# Designing an antibody Fv against a Micrococcales ABM domain protein

The target is an ABM domain-containing protein from Micrococcales, and the binder is an antibody Fv with a heavy chain (HC) and a light chain (LC).

Target sequence: MPQPDVTVVRVVPQPGRTEAVLAVMREVVPIIHEEDGNLLYTVNVEANGDIWFVEKWASREHADRHGRESSVIPILVERTTHLMQGPPEIHSLVPVPIGGAKGAL

Starting design: VH: QVQLVESGGGLVKPGGSLRLSCVSSGFTERPKYLSWVRQAPGGGLEWVANINWKYNIIYYVDSVKGRFTSSRDNTKNSLFLQLNSLRAEDTGIYYCTRTSDRTDNWGQGTLVTVSS VL: DVVLTQSPLSLPVILGQPASISCRSSQSLLRSNGNTYLNWFQQRPGQSPRRLIYKVSNRDSGVPERFSGSGSGTDFTLEISRVEAEDVGIYYCMQGLAWISTFGQGTKVEIK

In silico complex, binder last:
């Protein structure tokens, strides 16, 4: 059985640029939600202005395809790269569901 | 057991081109970054290109922008560097690197010599 | 551009004695997430570079305990508590803060 992929991404915007990044995300995240195999794509803001994405994909292959082929990736690169202090921190995770629905992401 | 092997280096005249390859094997996890790093005669190290795995975002050092392009073929576990409009200062050993959570792996390098 | 300046550039050492290499950055390597992106690399003669230390003070797997890193902001130090013969080579600091990384000039460590 294919295992779901859970990916957590942290980005660190330039000072004062968090809202500019969020504006781009508001445009592209709904498109990502329609992509094949996307089960979850959330945008979360830390008090210091850093942005955390928590993603769930039906399989590792779906997550990899999103990164390689999604129509939104060129948009993100063009519009957000210079708004960031550096590269995103990306954590690919294997879910370990514990208990019932409350232990599953 | 993990391995990175660079190839495609050689002697070329200024203005010429080369295509470098890096083949990876034995890795069981996705990388976070792939990179090209070169070492000049005399020992200086310079990052040439940094490639974000998930988004395929490629950032180049300014001295090579517009002349070098990197690409990858995941079905062959291969990373490529196309070197165009080569200059004498591009001479060096070119390494590919692969970084994951706690590991940093380098190949043995391939020599590029740009000389009249 | 983030410029890293190493001192000294040439370091003759005595077996069994401590050795220290300094690295200064032209700007803070502290990101707002609390991490400081300064790494140390070793290149033995005839070999590819190998990372020793990441994020200032964390040893990579298989790196002997005699290597330690310290520092903050713009000033960093690599220490070898008791130099061994296999420690000969060139040591580089490297910043991973920016979109493209940069290296210091290197410090050549030789046995006297």
């Amino acid at each position: 059985m294919p295992q779901p992929d859970v990916t957590v991404v942290r980005v660190v915007p330039q000072p004062g640029r968090t809202e500019a990044v969020l504006a781009v995300m508001r445009e592209v995240v709904p498109i990502i939600h329609e992509e094949d195999g996307n089960l979850l794509y959330t945008v979360n803001v830390e008090a210091n202005g850093d942005i955390w994405f928590v993603e769930k994909w039906a399989s590792r292959e779906h997550a990899d395809r999103h990164g390689r082929e999604s129509s939104v990736i060129p948009i993100l690169v063009e519009r957000t790269t210079h708004l960031m202090q550096g590269p995103p921190e990306i954590h690919s995770l294997v879910p370990v569901p514990i208990g019932g629905a409350k232990g599953a992401l | 057991q993990v391995q990175l092997v660079e190839s495609g280096g050689g002697l070329v005249k200024p203005g010429g081109s080369l295509r470098l390859s890096c083949v990876s094997s034995g890795f069981t996890e996705r990388p976070k970054y792939l990179s090209w790093v070169r070492q000049a005669p005399g020992g200086g190290l310079e990052w040439v290109a940094n490639i974000n795995w998930k988004y395929n975002i490629i950032y180049y050092v300014d001295s090579v922008k517009g002349r070098f392009t990197s690409s990858r073929d995941n079905t062959k576990n291969s990373l490529f560097l196309q070197l165009n409009s080569l200059r004498a200062e591009d001479t060096g050993i070119y390494y590919c690197t692969r970084t994951s959570d706690r590991t940093d792996n380098w190949g043995q390098g391939t020599l590029v010599t740009v000389s009249s | 551009d983030v410029v890293l300046t190493q001192s000294p550039l040439s370091l003759p050492v005595i077996l069994g004695q401590p050795a220290s290499i300094s690295c200064r950055s032209s700007q803070s390597l502290l990101r707002s997430n609390g991490n400081t992106y300064l790494n140390w690399f070793q290149q033995r003669p005839g070999q590819s570079p190998r990372r020793l230390i990441y994020k200032v003070s964390n040893r990579d797997s298989g790196v002997p305990e005699r290597f330690s890193g310290s520092g903050s902001g713009t000033d960093f130090t690599l220490e070898i508590s008791r130099v061994e013969a296999e420690d000969v080579g060139i040591y580089y600091c490297m910043q991973g803060l920016a979109w493209i990384s940069t290296f210091g000039q290197g410090t050549k460590v030789e046995i006297k």

The site spans helices, strands and loops. A largely nonpolar stretch runs from Met84 through Pro87 and Pro88 to Ile90, accompanied by the helical residues Gly67, Ile73, Val77 and Thr81. Charged residues at the site include Arg10, Asp50, Arg60, Asp64 and Glu89.

Binder residues always carry an HC or LC label here, and unlabeled residues belong to the target. Numbering is sequential along each chain. All structures and binding effects are computed, and none has been tested by experiment. Each trial makes a substitution in the current lead, initially the starting design, and is compared with it.

## CDR-H2 and CDR-L3

Trial 1, HC N52L, is predicted to stabilize the complex greatly. HC Asn52, in CDR-H2, only grazes Pro88 and Ile90, whereas leucine packs against both. The two side chains are similar in size, so the likely gain comes from placing hydrocarbon instead of a polar amide against a nonpolar surface. The improvement comes even though HC Tyr55 loses contact with Pro88 and LC Tyr37 loses its hydrogen bond to Glu89. This design becomes the current lead.

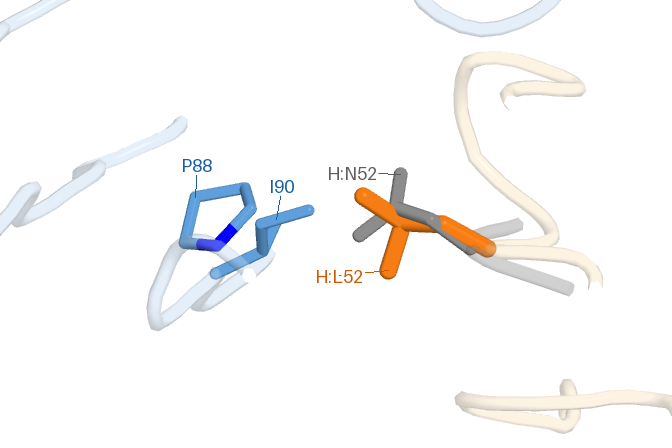
HC N52L beside Pro88 and Ile90, with the old side chain in gray, the new one in orange and target residues in blue. These views use one predicted model apiece and draw its polar contacts as dashes; the text goes by what most predictions agree on, which may be fewer bonds.

In trial 2, LC A98G scores about level with the current lead. LC Ala98 in CDR-L3 brushes Gln85 and Pro87, and glycine stays just as lightly in touch with these and Gly86. The methyl group apparently contributes little, and the lead keeps its alanine.

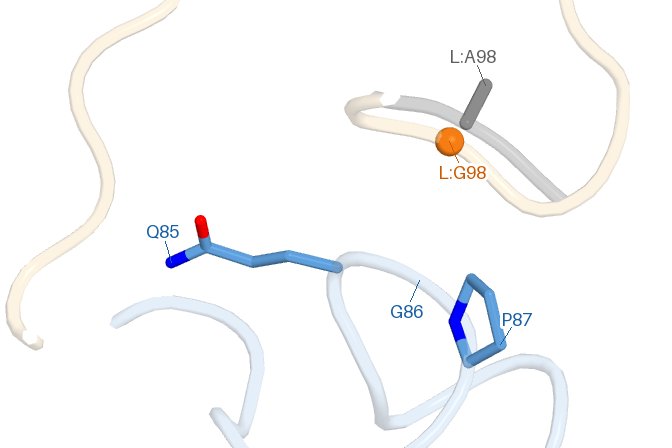
LC A98G near Gln85, Gly86 and Pro87.

Trial 3, HC N56L, is computed to be unfavorable. The CDR-H2 asparagine lies at the fringe of Gly67, and leucine reaches Gly67 and Arg68 without settling against either. LC Tyr37 regains its hydrogen bond to Glu89, so the contacts do not explain the decline. Possibly leucine, which suited HC position 52, finds too little nonpolar surface here to cover. It is not kept.

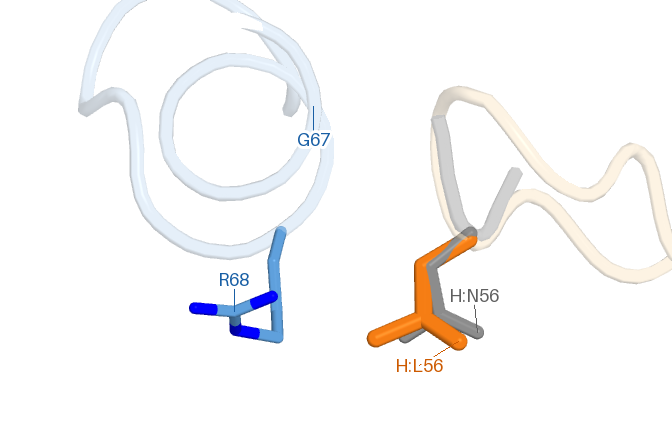
HC N56L near Gly67 and Arg68.

## CDR-L1 and the heavy-chain loops

LC N33A, in trial 4, is predicted to leave binding essentially unchanged. LC Asn33 in CDR-L1 rests against Arg10, which the shorter alanine hardly reaches. Elsewhere, LC Tyr37 forms its hydrogen bond to Glu89 and HC Tyr59 comes away from Thr81. Either the Arg10 contact is worth little or these shifts offset one another. The asparagine stays.

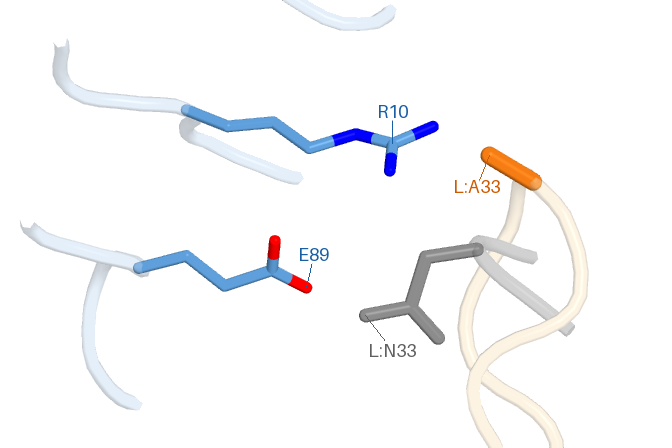
LC N33A with Arg10 and Glu89.

Trial 5, HC Y55H, is predicted to diminish binding. HC Tyr55 in CDR-H2 lies against Gly67, Ile73 and Ile90, linking the helical part of the site to a strand. Histidine holds only Ile73, and HC Tyr59 also loses Thr81. A smaller, more polar ring seems unable to span this surface, so tyrosine is retained.

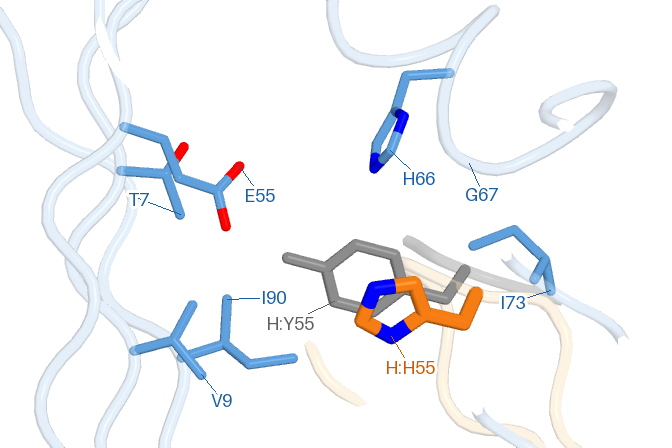
HC Y55H among target residues including Gly67, Ile73 and Ile90.

In trial 6, HC Y33R is computed to be roughly neutral. HC Tyr33 in CDR-H1 packs against Pro87, while arginine finds no stable partner on the target, and the contact between HC Tyr59 and Thr81 disappears. Aromatic rings often pair well with proline, but this particular pairing appears dispensable. With no gain, the lead is unchanged.

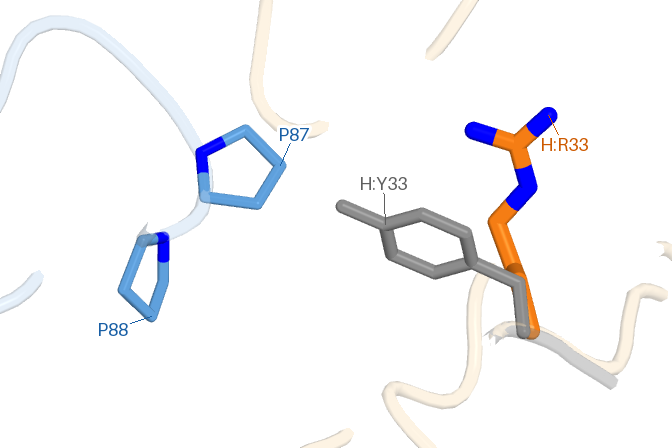
HC Y33R near Pro87 and Pro88.

Trial 7, HC L52S, scores far below the current lead. Leucine covers Pro88 and Ile90, but the serine variant yields no reliable bound arrangement, so its contacts cannot be described. Serine is both small and polar, and it probably leaves this patch uncovered. That reading agrees with the advantage of leucine over the original asparagine, and leucine stays.

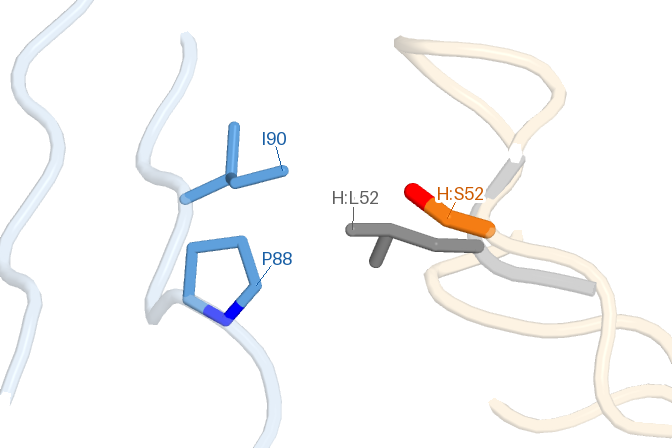
HC L52S with Pro88 and Ile90.

## Around Pro87 and Ile90

Trial 8, LC L97F, is expected neither to help nor to hurt. Leucine and phenylalanine at this CDR-L3 position both skim Gln85, Gly86 and Pro87. The larger ring adds no real packing, which suggests that the side chain is poorly placed to use extra bulk. The substitution is not carried forward.

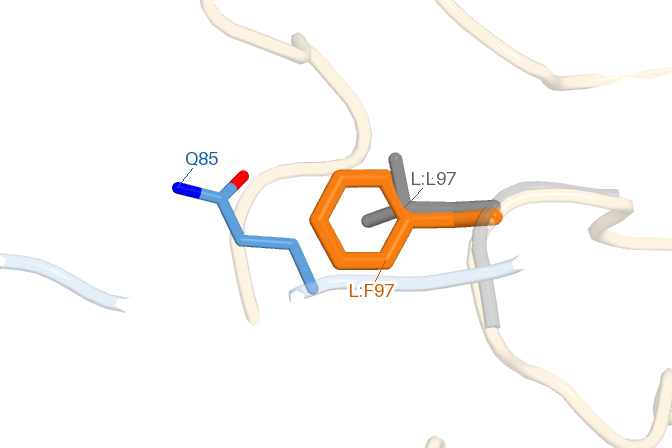
LC L97F near Gln85.

HC Y33N, in trial 9, is predicted to destabilize the complex. Asparagine gives up the tyrosine's contact with Pro87 and makes no lasting one of its own, although HC Leu52 now reaches that proline. The neighboring HC Lys32 also loses its hydrogen bond to the backbone of Ile90. Since arginine lost Pro87 at no evident cost, this hydrogen bond is the likelier explanation. Tyrosine remains.

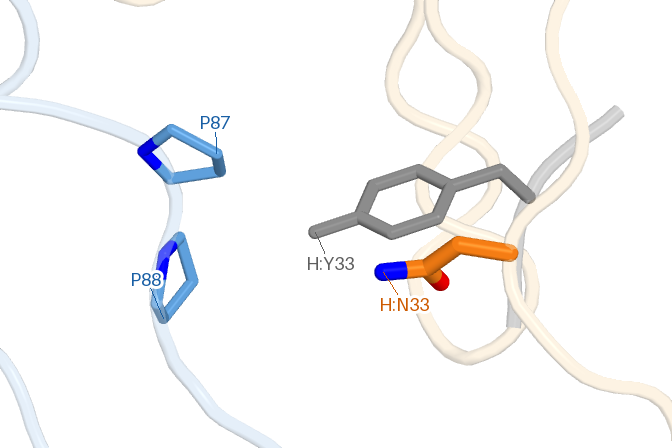
HC Y33N near Pro87 and Pro88.

Trial 10, HC Y33D, is expected to hurt. Aspartate has no persistent target contact where tyrosine met Pro87, and the bond from HC Lys32 to the Ile90 backbone is again lost. Neutral asparagine does the same, so negative charge need not be the cause. A larger side chain here, whether tyrosine or arginine, may help hold CDR-H1 in position. Aspartate is not adopted.

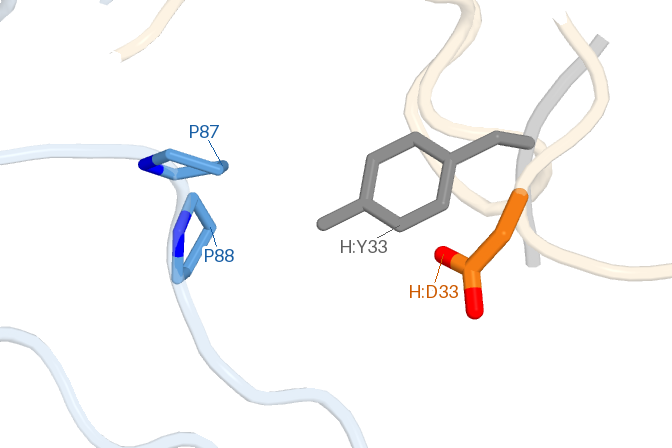
HC Y33D near Pro87 and Pro88.

In trial 11, HC Y55S is predicted to diminish binding sharply. Serine removes the ring that covers Gly67, Ile73 and Ile90, and no trustworthy model of the complex emerges. Tyrosine, histidine and serine rank in order of size, suggesting that this position needs a broad side chain to cover the surface. The lead keeps HC Tyr55.

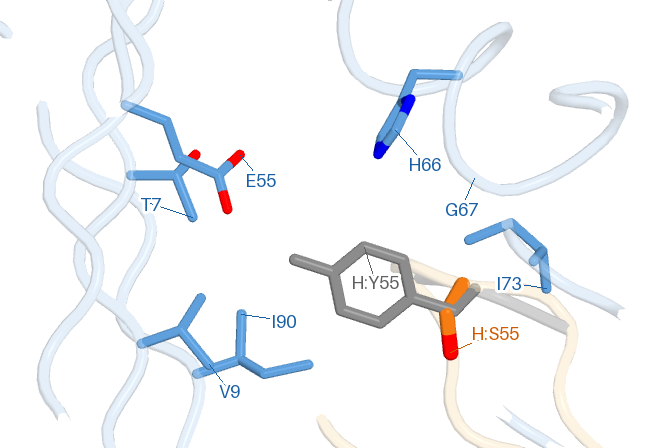
HC Y55S among target residues including Gly67, Ile73 and Ile90.

## The light-chain loops

Trial 12, LC N33L, scores about the same as the current lead. Leucine packs against Trp52 of the target in place of the asparagine's contact with Arg10. Hydrogen bonds also appear from LC Ser32 to Arg10, from LC Tyr37 to Glu89, and from LC Trp99 to the Met84 backbone. The added contacts bring no predicted benefit, a reminder that a busier interface need not be a better one. Asparagine is kept.

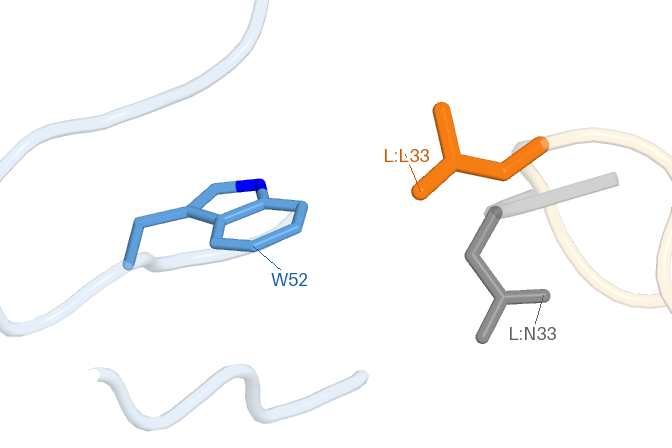
LC N33L beside the target's Trp52, with the old binder laid onto the new pose.

LC W99F, in trial 13, is predicted to boost binding. LC Trp99 in CDR-L3 lies across Thr81, Met84, Gly86, Pro87 and Pro88. Phenylalanine keeps most of this footprint, giving up Pro88 and picking up Gln85, while HC Tyr59 shifts from Thr81 to Pro87. The smaller ring may fit the loop more closely and leave room for the tyrosine to reach the proline. The design with HC Leu52 and LC Phe99 becomes the current lead.

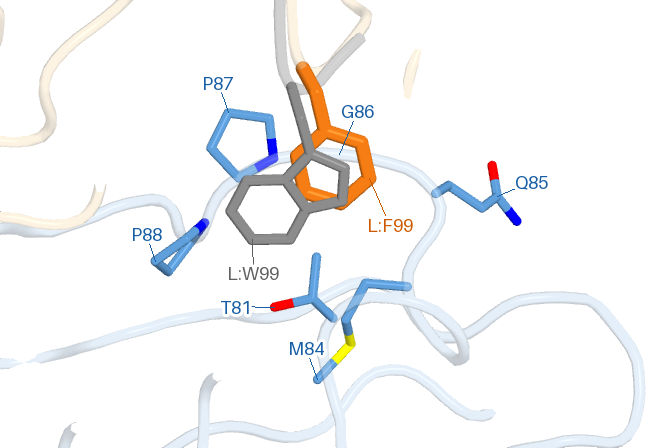
LC W99F against Thr81 and the loop from Met84 to Pro88.

## The heavy-chain loops

Trial 14, HC L52F, is computed to be strongly unfavorable. Phenylalanine keeps the leucine's contact with Pro88 but loses Ile90, and HC Tyr59 moves from Pro87 back to Thr81. Nonpolar character alone is evidently not enough. Taken with asparagine and serine, this suggests a space that suits a medium-sized aliphatic side chain better than a rigid ring. Leucine is retained.

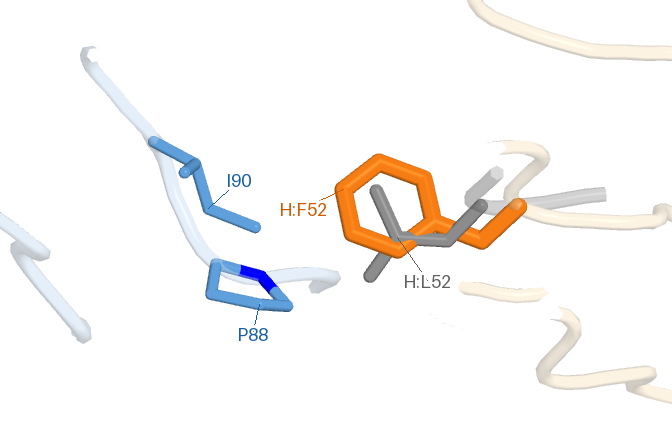
HC L52F with Pro88 and Ile90.

In trial 15, HC D101N is predicted to have no appreciable effect on the complex. Neither aspartate nor asparagine at this CDR-H3 position makes a sustained contact with the target. The charge is probably too far from the site to matter, and the lead stays as it is.

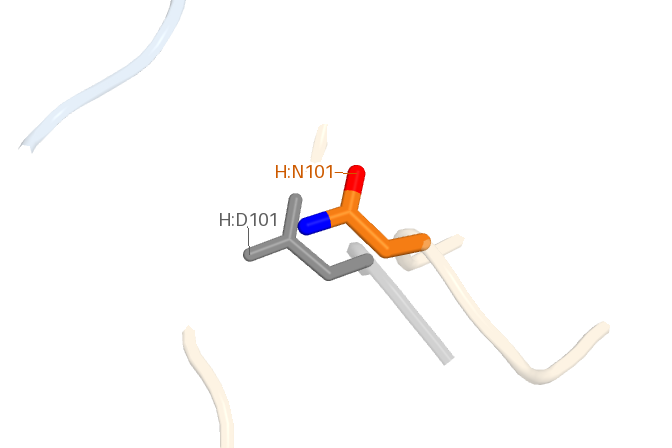
HC D101N, with no target residue close enough to be drawn.

HC R30K, in trial 16, scores on a par with the current lead. HC Arg30 in CDR-H1 forms a salt bridge with Asp64 but also sits near the like-charged Arg60. Lysine preserves the bridge without that close approach. Any relief of repulsion seems too small to register, and arginine is kept.

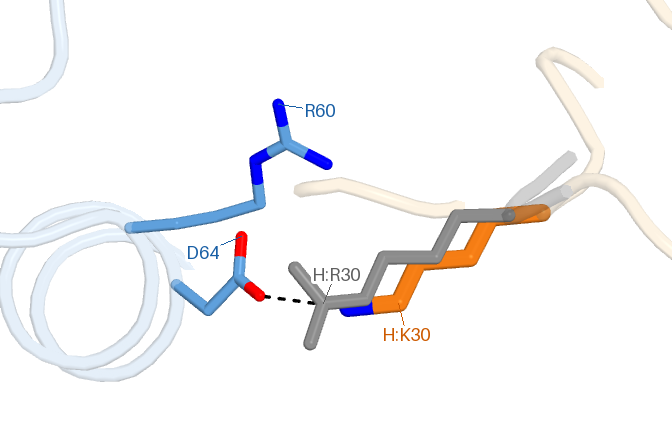
HC R30K with Arg60 and Asp64.

Trial 17, HC Y59K, is predicted to destabilize the complex severely. HC Tyr59 in CDR-H2 packs against Pro87, whereas lysine only brushes Thr81. The change extends to the other chain, where LC Phe99 loses Thr81, Met84 and Gly86. The two rings may support each other against this part of the target, a role that a flexible, charged side chain would fill poorly. The substitution is not kept.

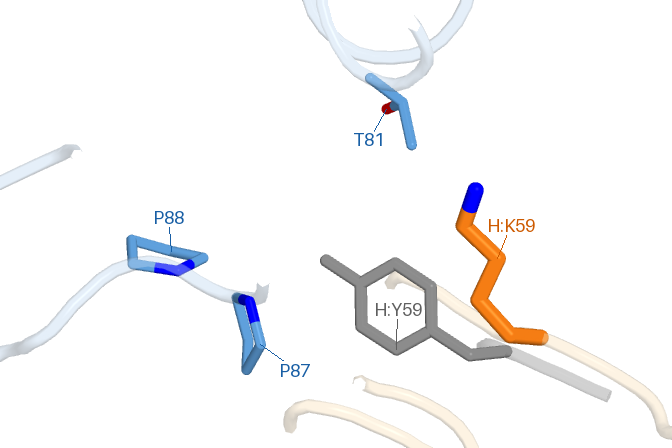
HC Y59K near Thr81, Pro87 and Pro88.

## What the target wants from a binder

The best design overall is the lead from trial 13, carrying HC N52L + LC W99F. It scores far above the starting design, although its interface is modeled with only moderate confidence.

Final design: VH: QVQLVESGGGLVKPGGSLRLSCVSSGFTERPKYLSWVRQAPGGGLEWVANILWKYNIIYYVDSVKGRFTSSRDNTKNSLFLQLNSLRAEDTGIYYCTRTSDRTDNWGQGTLVTVSS VL: DVVLTQSPLSLPVILGQPASISCRSSQSLLRSNGNTYLNWFQQRPGQSPRRLIYKVSNRDSGVPERFSGSGSGTDFTLEISRVEAEDVGIYYCMQGLAFISTFGQGTKVEIK

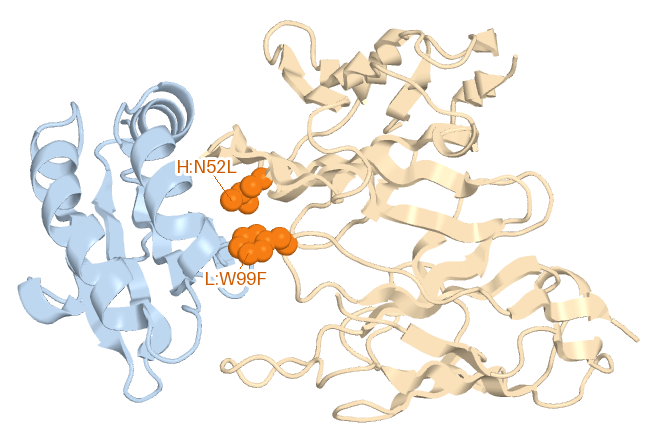
The whole final complex, with the target in pale blue, the binder in pale orange and the side chains that differ from the start as orange spheres.

The predictions favor well-fitted nonpolar packing from CDR-H2 and CDR-L3. At HC position 52 they prefer leucine, against Pro88 and Ile90. At HC position 55 they prefer the broad ring of tyrosine, across Gly67, Ile73 and Ile90. HC Tyr59 on Pro87 appears to work together with LC position 99, where phenylalanine is favored over tryptophan against Thr81 and the Met84 to Pro87 loop. HC Lys54 and HC Ile57 extend the packing to Ile90, Ile73 and Val77, but neither was varied.

Polar contacts complete the modeled interface. Either arginine or lysine at HC position 30 pairs with Asp64, and a large residue at HC position 33 seems to preserve the hydrogen bond from HC Lys32 to the Ile90 backbone. LC Ser32 and LC Asn33 hydrogen-bond to Asp50 and Glu89, though LC position 33 tolerates the replacements tried, as do LC positions 97 and 98 and HC position 101.

The predictions argue against small polar residues at HC positions 33, 52 and 55, histidine at HC position 55, and lysine at HC position 59. They also discourage adding hydrophobic bulk without regard to fit, whether as phenylalanine at HC position 52 or as leucine at the peripheral HC position 56.